# Shaping a nanobody interface on a stress-response A/B barrel protein

The target is a stress-response A/B barrel domain-containing protein from Alphaproteobacteria. Its binding site spans two helical segments, the adjoining loops and part of a strand, and mixes charged with hydrophobic side chains.

Target sequence: MTVQHIVMLEFNDGVDEDTRMTSLRAVEGLKDKIDGIERIESGKDFSGRAGEFTHAVIVTMRDREVLSAYGPHPAHKEVQGLLGPVVKTLWVIDFEPS

Starting nanobody: EVQLVESGGGLVQPGGSLRLSCAASGFTTPILFMAWYRQAPGKGRELVAGISLGGITLYADSVKGRFTISRDNAKNTLYLQMNSLRPEDTAVYYCAAIDENFRFGGDLGHWGQGTLVTVSS

Folding the sequences together gives this model.
Amino acid sequence: MTVQHIVMLEFNDGVDEDTRMTSLRAVEGLKDKIDGIERIESGKDFSGRAGEFTHAVIVTMRDREVLSAYGPHPAHKEVQGLLGPVVKTLWVIDFEPS
Amino acid sequence: EVQLVESGGGLVQPGGSLRLSCAASGFTTPILFMAWYRQAPGKGRELVAGISLGGITLYADSVKGRFTISRDNAKNTLYLQMNSLRPEDTAVYYCAAIDENFRFGGDLGHWGQGTLVTVSS
Repeated sequence: MTVQHIVMLEFNDGVDEDTRMTSLRAVEGLKDKIDGIERIESGKDFSGRAGEFTHAVIVTMRDREVLSAYGPHPAHKEVQGLLGPVVKTLWVIDFEPS
Repeated sequence: EVQLVESGGGLVQPGGSLRLSCAASGFTTPILFMAWYRQAPGKGRELVAGISLGGITLYADSVKGRFTISRDNAKNTLYLQMNSLRPEDTAVYYCAAIDENFRFGGDLGHWGQGTLVTVSS
């Protein structure tokens, strides 16, 4: 059963667009570095209903075993380090489609 | 026991160059991200440039094309080559590092004591 790993995030004030895009492209690059990721998509909210969150990332994973390997994976840790300086708030939901 | 020690600051004329170094010691896990921040008098600390363990770089718009960040992973040393310096680059420059113990919502990792860069005629 696939796992949907959903991230909603808010960049710190003053983070320019090039830095935001570099950060999101690094997240998207995890698809090529971590086995079992089927798709990564990210985008800017246009709804006006996301509160303080500005962006979302959706990671589709083959199964829960991929999710368990994702967290400690060196590539993911590097991306977390990159995001630390630029992300103010980040929330995560993991679910299996019913 | 964790230490970040900056060096290379000083007085320089507009248009000049400086190279900053930051030596990291005492870390027990890989340093995932290193960065230079700066703080001018009466202002908040701002990100100048950062570099990940794998070499992904970030730059503030105000320094793009003039500053180059790099790191030597074997020595855990961070560098900032600052060219075409301007009076508005005058600040205390701080080295910062994020290791594997970092958690979102907390303080950014570890900080050095800072090195003063003054750009004036």

Residues are numbered sequentially along each chain, not by an antibody scheme. All structures and changes in binding described here are computed, and none was measured experimentally. Each step mutates the running best, initially the starting nanobody, and is compared with it.

## 1. L32E + E100R

The binder's Leu32 (CDR1) and Glu100 (CDR3) both lie against target Lys77, with which Glu100 forms a salt bridge. Mutating the pair leaves predicted binding about the same, and the starting design is kept. Glu32 touches Lys77 and hydrogen-bonds to the backbone of target Glu78, while Arg100 stays against Lys77 without the bridge. The gain and loss may cancel, or both may matter little.

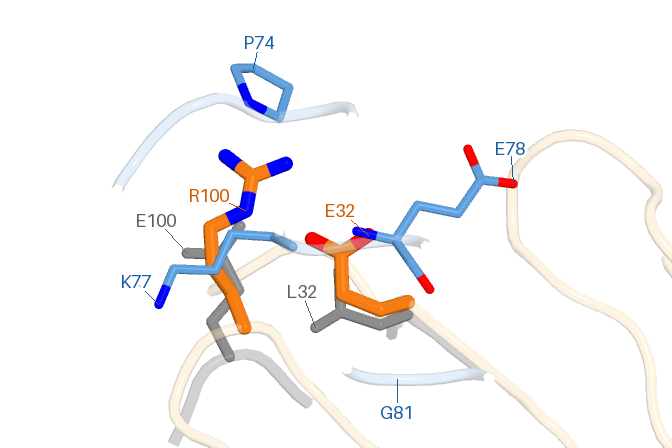
L32E + E100R beside target Lys77 and Glu78, with old side chains in gray, new ones in orange and target residues in blue. Dashes in these pictures mark polar contacts in a single prediction; the description keeps to bonds found in a majority of the models.

## 2. F102S + L108Y

In CDR3, Phe102 covers target Gly84, and Leu108 meets both Gly84 and Pro85. The double mutant is a poorer predicted binder and is set aside. Ser102 makes no lasting contact, Tyr108 reaches only Pro85, and binder Ile98 loses Pro85. Thinner hydrophobic cover is a plausible cause, though the mutations' shares are not separated here.

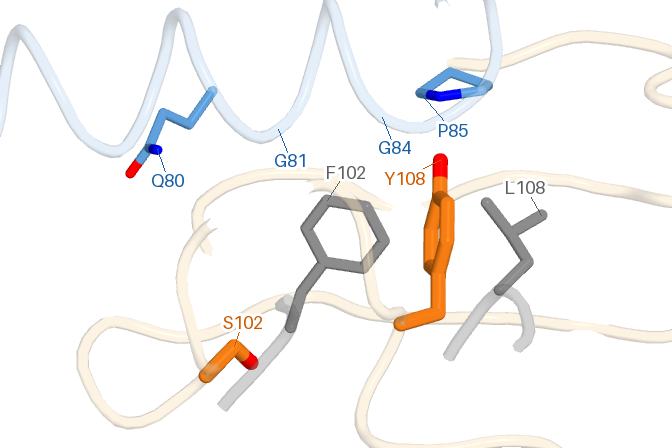
F102S + L108Y near target Gly84 and Pro85.

## 3. F102G

This mutation alone removes the binder ring that rests on target Gly84. It is predicted to destabilize the complex and is not retained. Gly102 has no steady partner, and binder Ile98 again parts from target Pro85. A glycine leaves the target's backbone exposed, so the flat ring probably suits that surface and may also brace CDR3.

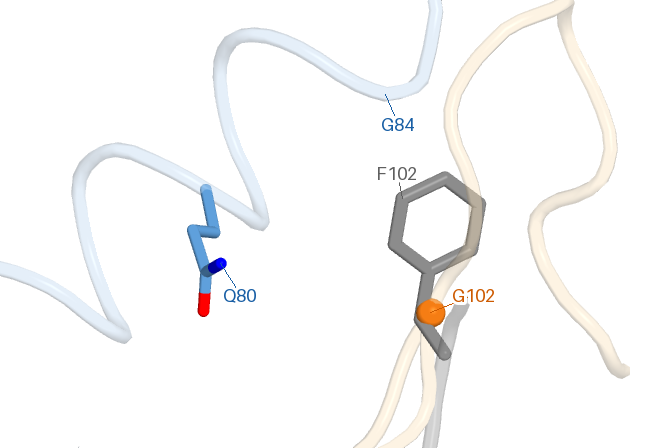
F102G near target Gln80 and Gly84.

## 4. L32K + L58H

Binder Leu32 touches target Lys77, while Leu58 in CDR2 sits among target Thr19, Thr22 and Leu82. The variant is a far poorer predicted binder, so the running best stands. It cannot be placed reliably on the target, which leaves its contacts unknown. Lys32 might repel Lys77, and histidine may be too polar for the niche that leucine fills.

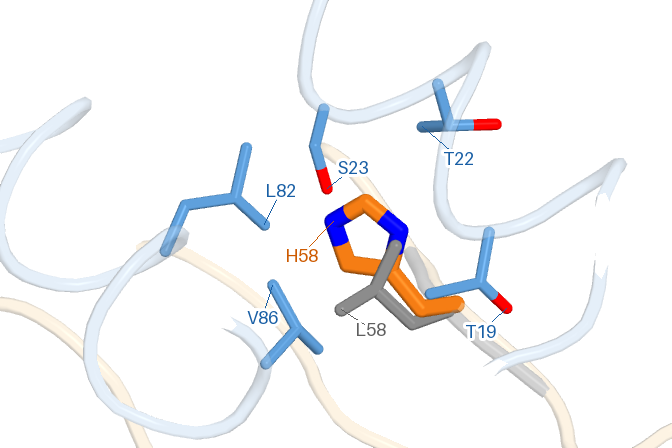
L58H laid onto the earlier design's pose, near target Thr19, Thr22 and Leu82.

## 5. R103E

Arg103 in CDR3 has no persistent contact with the target. Reversing its charge makes no clear difference to predicted binding, and arginine stays. Glu103 is equally unengaged, which probably explains the tolerance. Elsewhere, binder Lys64 gains a salt bridge to target Asp16, and binder Glu100 loses its bridge to target Lys77.

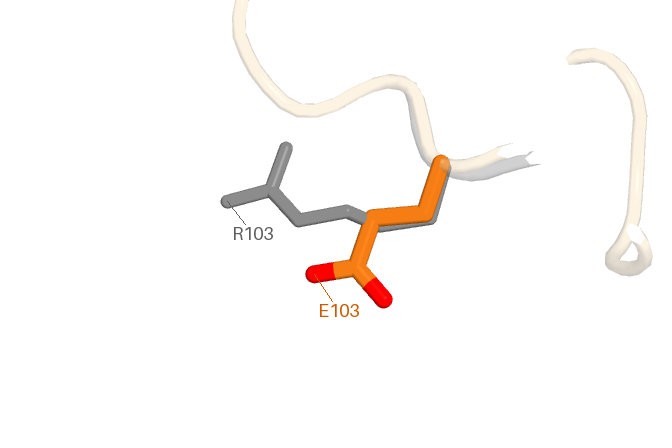
R103E, with no target residue close enough to be drawn.

## 6. L58W + F102R

Binder Leu58 lies against target Thr19, Thr22 and Leu82, and binder Phe102 against target Gly84. Replacing both is predicted to destabilize the complex greatly, and neither change is kept. No dependable binding geometry emerges. Tryptophan may be too bulky for its niche, adding to the cost of losing the Phe102 ring seen in step 3.

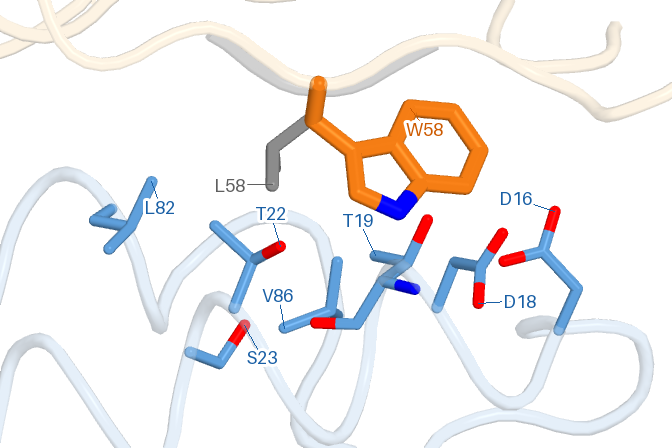
L58W laid onto the earlier design's pose, near target Thr19, Thr22 and Leu82.

## 7. F33M

Phe33 in CDR1 contacts target Gly81, Leu82 and Pro85. With methionine here the nanobody is a better predicted binder and becomes the running best. Met33 touches the same residues, and binder Lys64 gains a salt bridge to target Asp16. The unchanged local partners do not explain the gain, but a flexible side chain may follow this nonpolar surface more closely than a rigid ring.

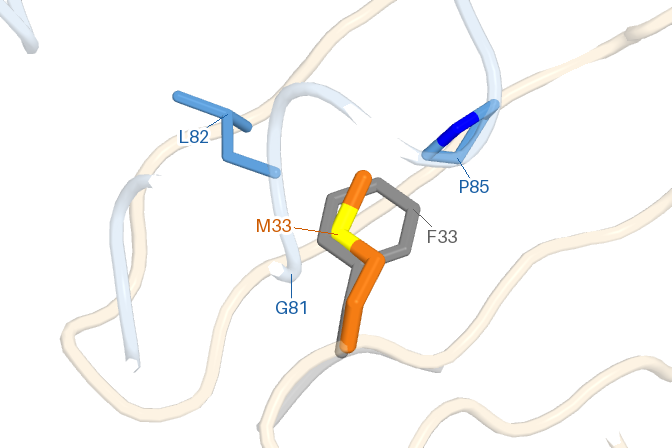
F33M against target Gly81, Leu82 and Pro85.

## 8. S52T + Y59K

In CDR2, Ser52 hydrogen-bonds to target Glu78, and Tyr59 makes a backbone hydrogen bond to target Thr19. Together the mutations are predicted to stabilize the complex, and both are carried forward. Thr52 keeps its hydrogen bond and also reaches target Leu82, while binder Ile56 gains contact with Glu78. Lys59 only grazes target Asp16 and Thr19, and the bridge from binder Lys64 to Asp16 disappears. Threonine's extra methyl group is a likely contributor, although it is not tested alone.

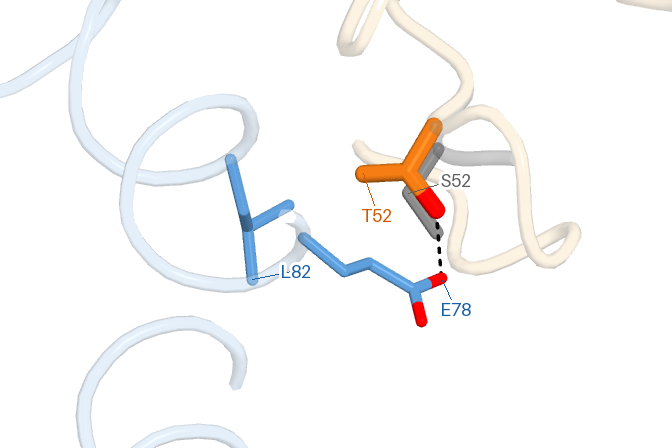
S52T beside target Glu78 and Leu82.

## 9. M33H + F104M

Binder Met33 covers target Gly81, Leu82 and Pro85, while Phe104 in CDR3 lies on target Leu83, Val87 and Leu90. The result is a much poorer predicted binder, which is discarded. Its position on the target is too uncertain to assign contacts. Histidine brings polarity to one nonpolar patch and methionine takes an aromatic face from the other, and either could be responsible.

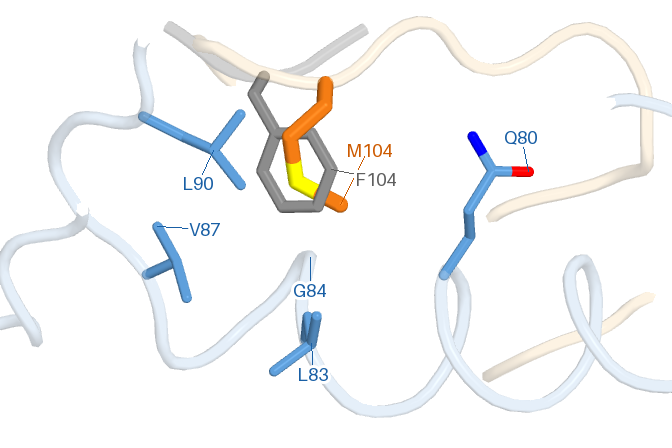
F104M near target Leu83, Val87 and Leu90.

## 10. G54K

Gly54 in CDR2 hydrogen-bonds through its backbone to target Glu78. Lysine at this position is predicted to destabilize the complex, so glycine remains. Lys54 preserves the bond and adds packing against Glu78, so the contacts do not account for the loss. The loop may favor a backbone conformation that glycine adopts most easily.

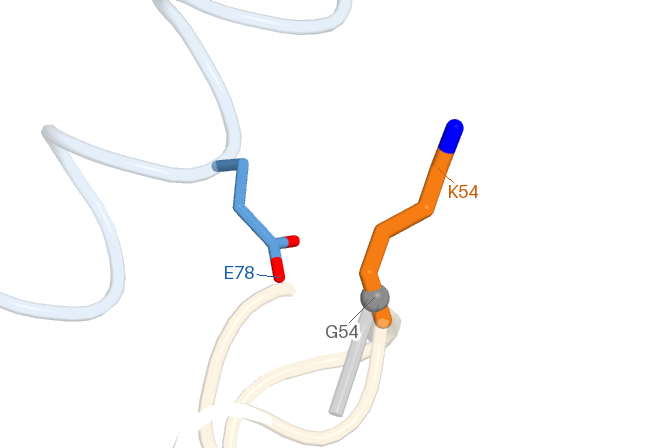
G54K beside target Glu78.

## 11. L32G + I98E

Binder Leu32 leans on target Lys77, and Ile98 in CDR3 on target Gly84 and Pro85. A large destabilization is predicted, and the running best is unchanged. Gly32 loses contact, and Glu98 merely brushes target Lys77 and Gly81. Other CDR3 contacts shift: Glu100 leaves Lys77, Phe102 moves from Gly84 to target Gln80, and Phe104 picks up target Lys88 and Thr89. A carboxylate in a nonpolar environment could displace the loop, though Gly32 may contribute too.

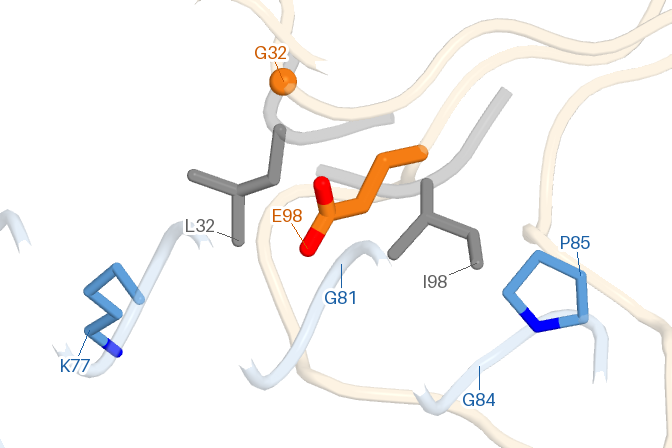
L32G + I98E near target Lys77, Gly81, Gly84 and Pro85.

## 12. L53I + G109D

Leu53 in CDR2 makes only glancing contact with target Glu78, and Gly109 in CDR3 has no regular target partner. This pair yields a better predicted binder, which takes over as the running best. Ile53 now rests against Glu78, Asp109 remains unengaged, and binder Leu108 loses target Gly84. The β-branched isoleucine may fit more snugly, but an indirect effect of Asp109 cannot be excluded.

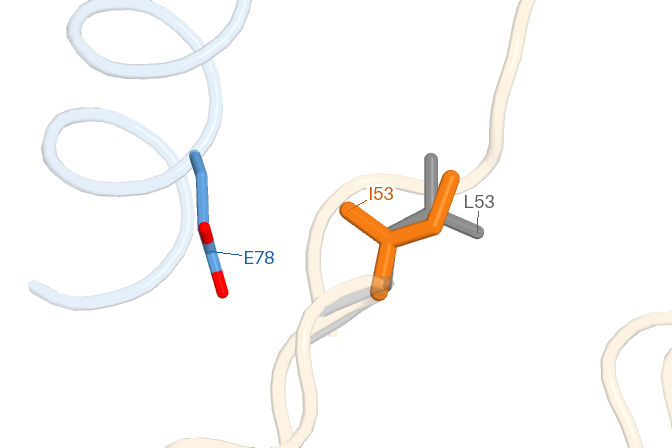
L53I beside target Glu78.

## 13. M33F + T52S

These mutations restore two starting residues. Binder Met33 contacts target Gly81, Leu82 and Pro85, and binder Thr52 engages target Glu78 and Leu82. The reverted design is a poorer predicted binder, so Met33 and Thr52 stay. Phe33 keeps the same partners, whereas Ser52 holds Glu78 but loses Leu82. Binder Leu32 gains target Gly81, and binder Lys59 a backbone hydrogen bond to target Thr19, apparently without compensating. This agrees with steps 7 and 8 but does not isolate position 52.

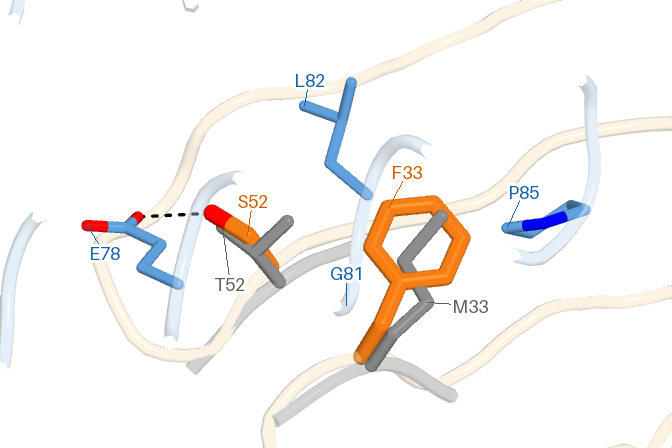
M33F + T52S near target Glu78, Gly81, Leu82 and Pro85.

## 14. G54R + F104N

The backbone of binder Gly54 bonds to target Glu78, and binder Phe104 nestles among target Gln80, Leu83, Val87 and Leu90. The combination is predicted to destabilize the complex severely and is dropped. The nanobody sits in a different pose, with Arg54 touching and backbone-bonding to target Glu65 and Asn104 out of steady contact. Loss of a hydrophobic anchor is a reasonable explanation, though step 10 suggests that replacing Gly54 has its own cost.

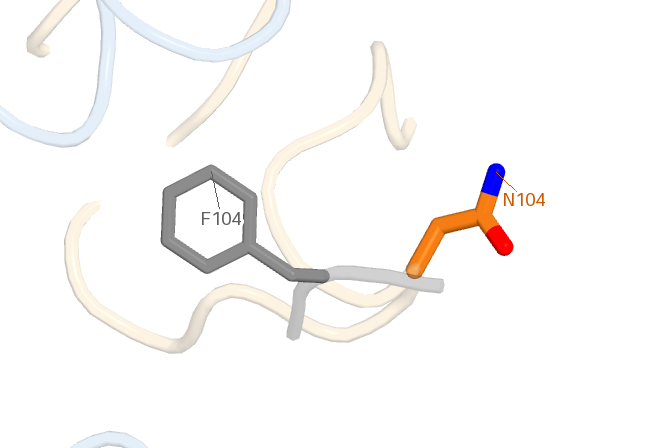
F104N with the old binder laid onto the new pose and no target residue close enough to be drawn.

## 15. L58Y + F104G

Binder Leu58 meets target Thr19, Thr22 and Leu82, while binder Phe104 meets target Gln80, Leu83, Val87 and Leu90. Changing both gives a far poorer predicted binder, which is not carried forward. No trustworthy arrangement of the complex is found. Tyrosine may crowd the leucine's niche, and glycine would leave the hydrophobic patch uncovered.

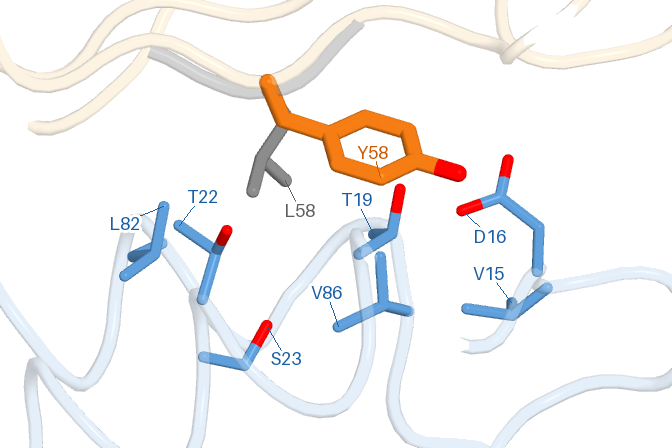
L58Y laid onto the earlier design's pose, near target Thr19, Thr22 and Leu82.

## 16. I56T + F102G

Ile56 in CDR2 touches target Glu78 and Leu82, and binder Phe102 covers target Gly84. The mutations are predicted to destabilize the complex strongly, leaving the running best in place. Thr56 keeps Leu82 and hydrogen-bonds to Glu78, but Gly102 only skims target Gln80. Binder Ile53 loses Glu78, and binder Ile98 loses target Gly84 and Pro85. New contacts, including a backbone hydrogen bond between binder Gly106 and target Val87, seem unable to replace the lost packing. The penalty exceeds that of F102G alone, which may reflect Thr56 or the changed background.

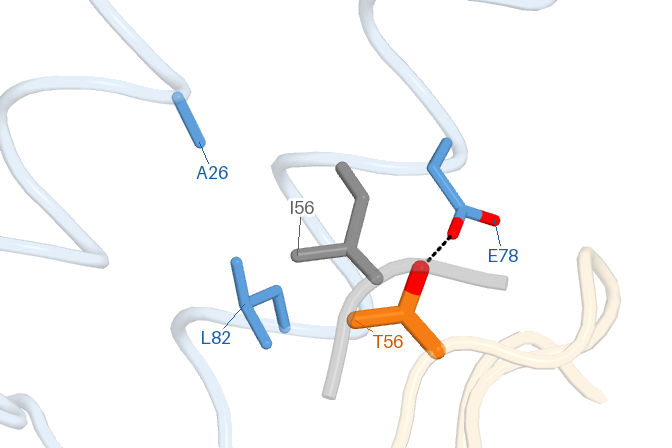
I56T near target Ala26, Glu78 and Leu82.

## The resulting design and the target's preferences

The overall best is the design from step 12, carrying F33M + S52T + L53I + Y59K + G109D. It is a far better predicted binder than the start, and its interface is modelled with confidence.

Final sequence: EVQLVESGGGLVQPGGSLRLSCAASGFTTPILMMAWYRQAPGKGRELVAGITIGGITLKADSVKGRFTISRDNAKNTLYLQMNSLRPEDTAVYYCAAIDENFRFGGDLDHWGQGTLVTVSS

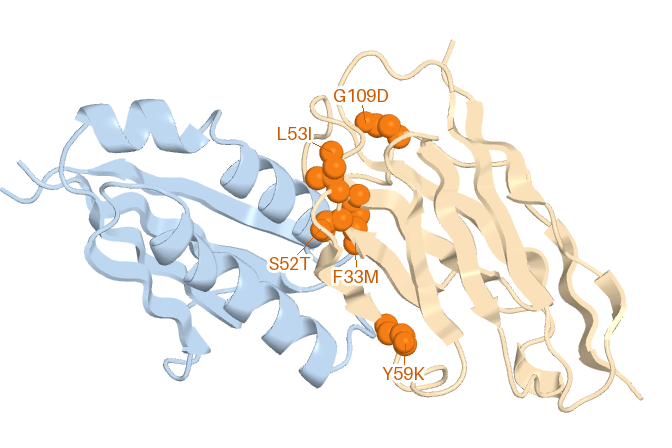
The final complex, with the target in pale blue, the binder in pale orange and side chains that differ from the start as orange spheres.

The predictions favor hydrophobic cover over the target's Gly81 to Pro85 stretch. On the binder, this means methionine in preference to phenylalanine at 33 and phenylalanine at 102, both supported by single mutations. Paired mutations suggest, less firmly, keeping Ile98 over the same stretch, Phe104 on target Leu83, Val87 and Leu90, and Leu58 against target Thr19, Thr22 and Leu82.

Around target Glu78, the favored CDR2 combines hydrogen bonds from Thr52 and the Gly54 backbone with packing from Ile53 and Ile56. Charge pairing appears less decisive, since the salt bridge to target Lys77 is lost in steps 1 and 5 with little predicted effect. The changes to avoid in the binder, on this computed evidence, are long basic side chains at 54, rings at 58, and small or polar replacements for the hydrophobic residues at 33, 98, 102 and 104.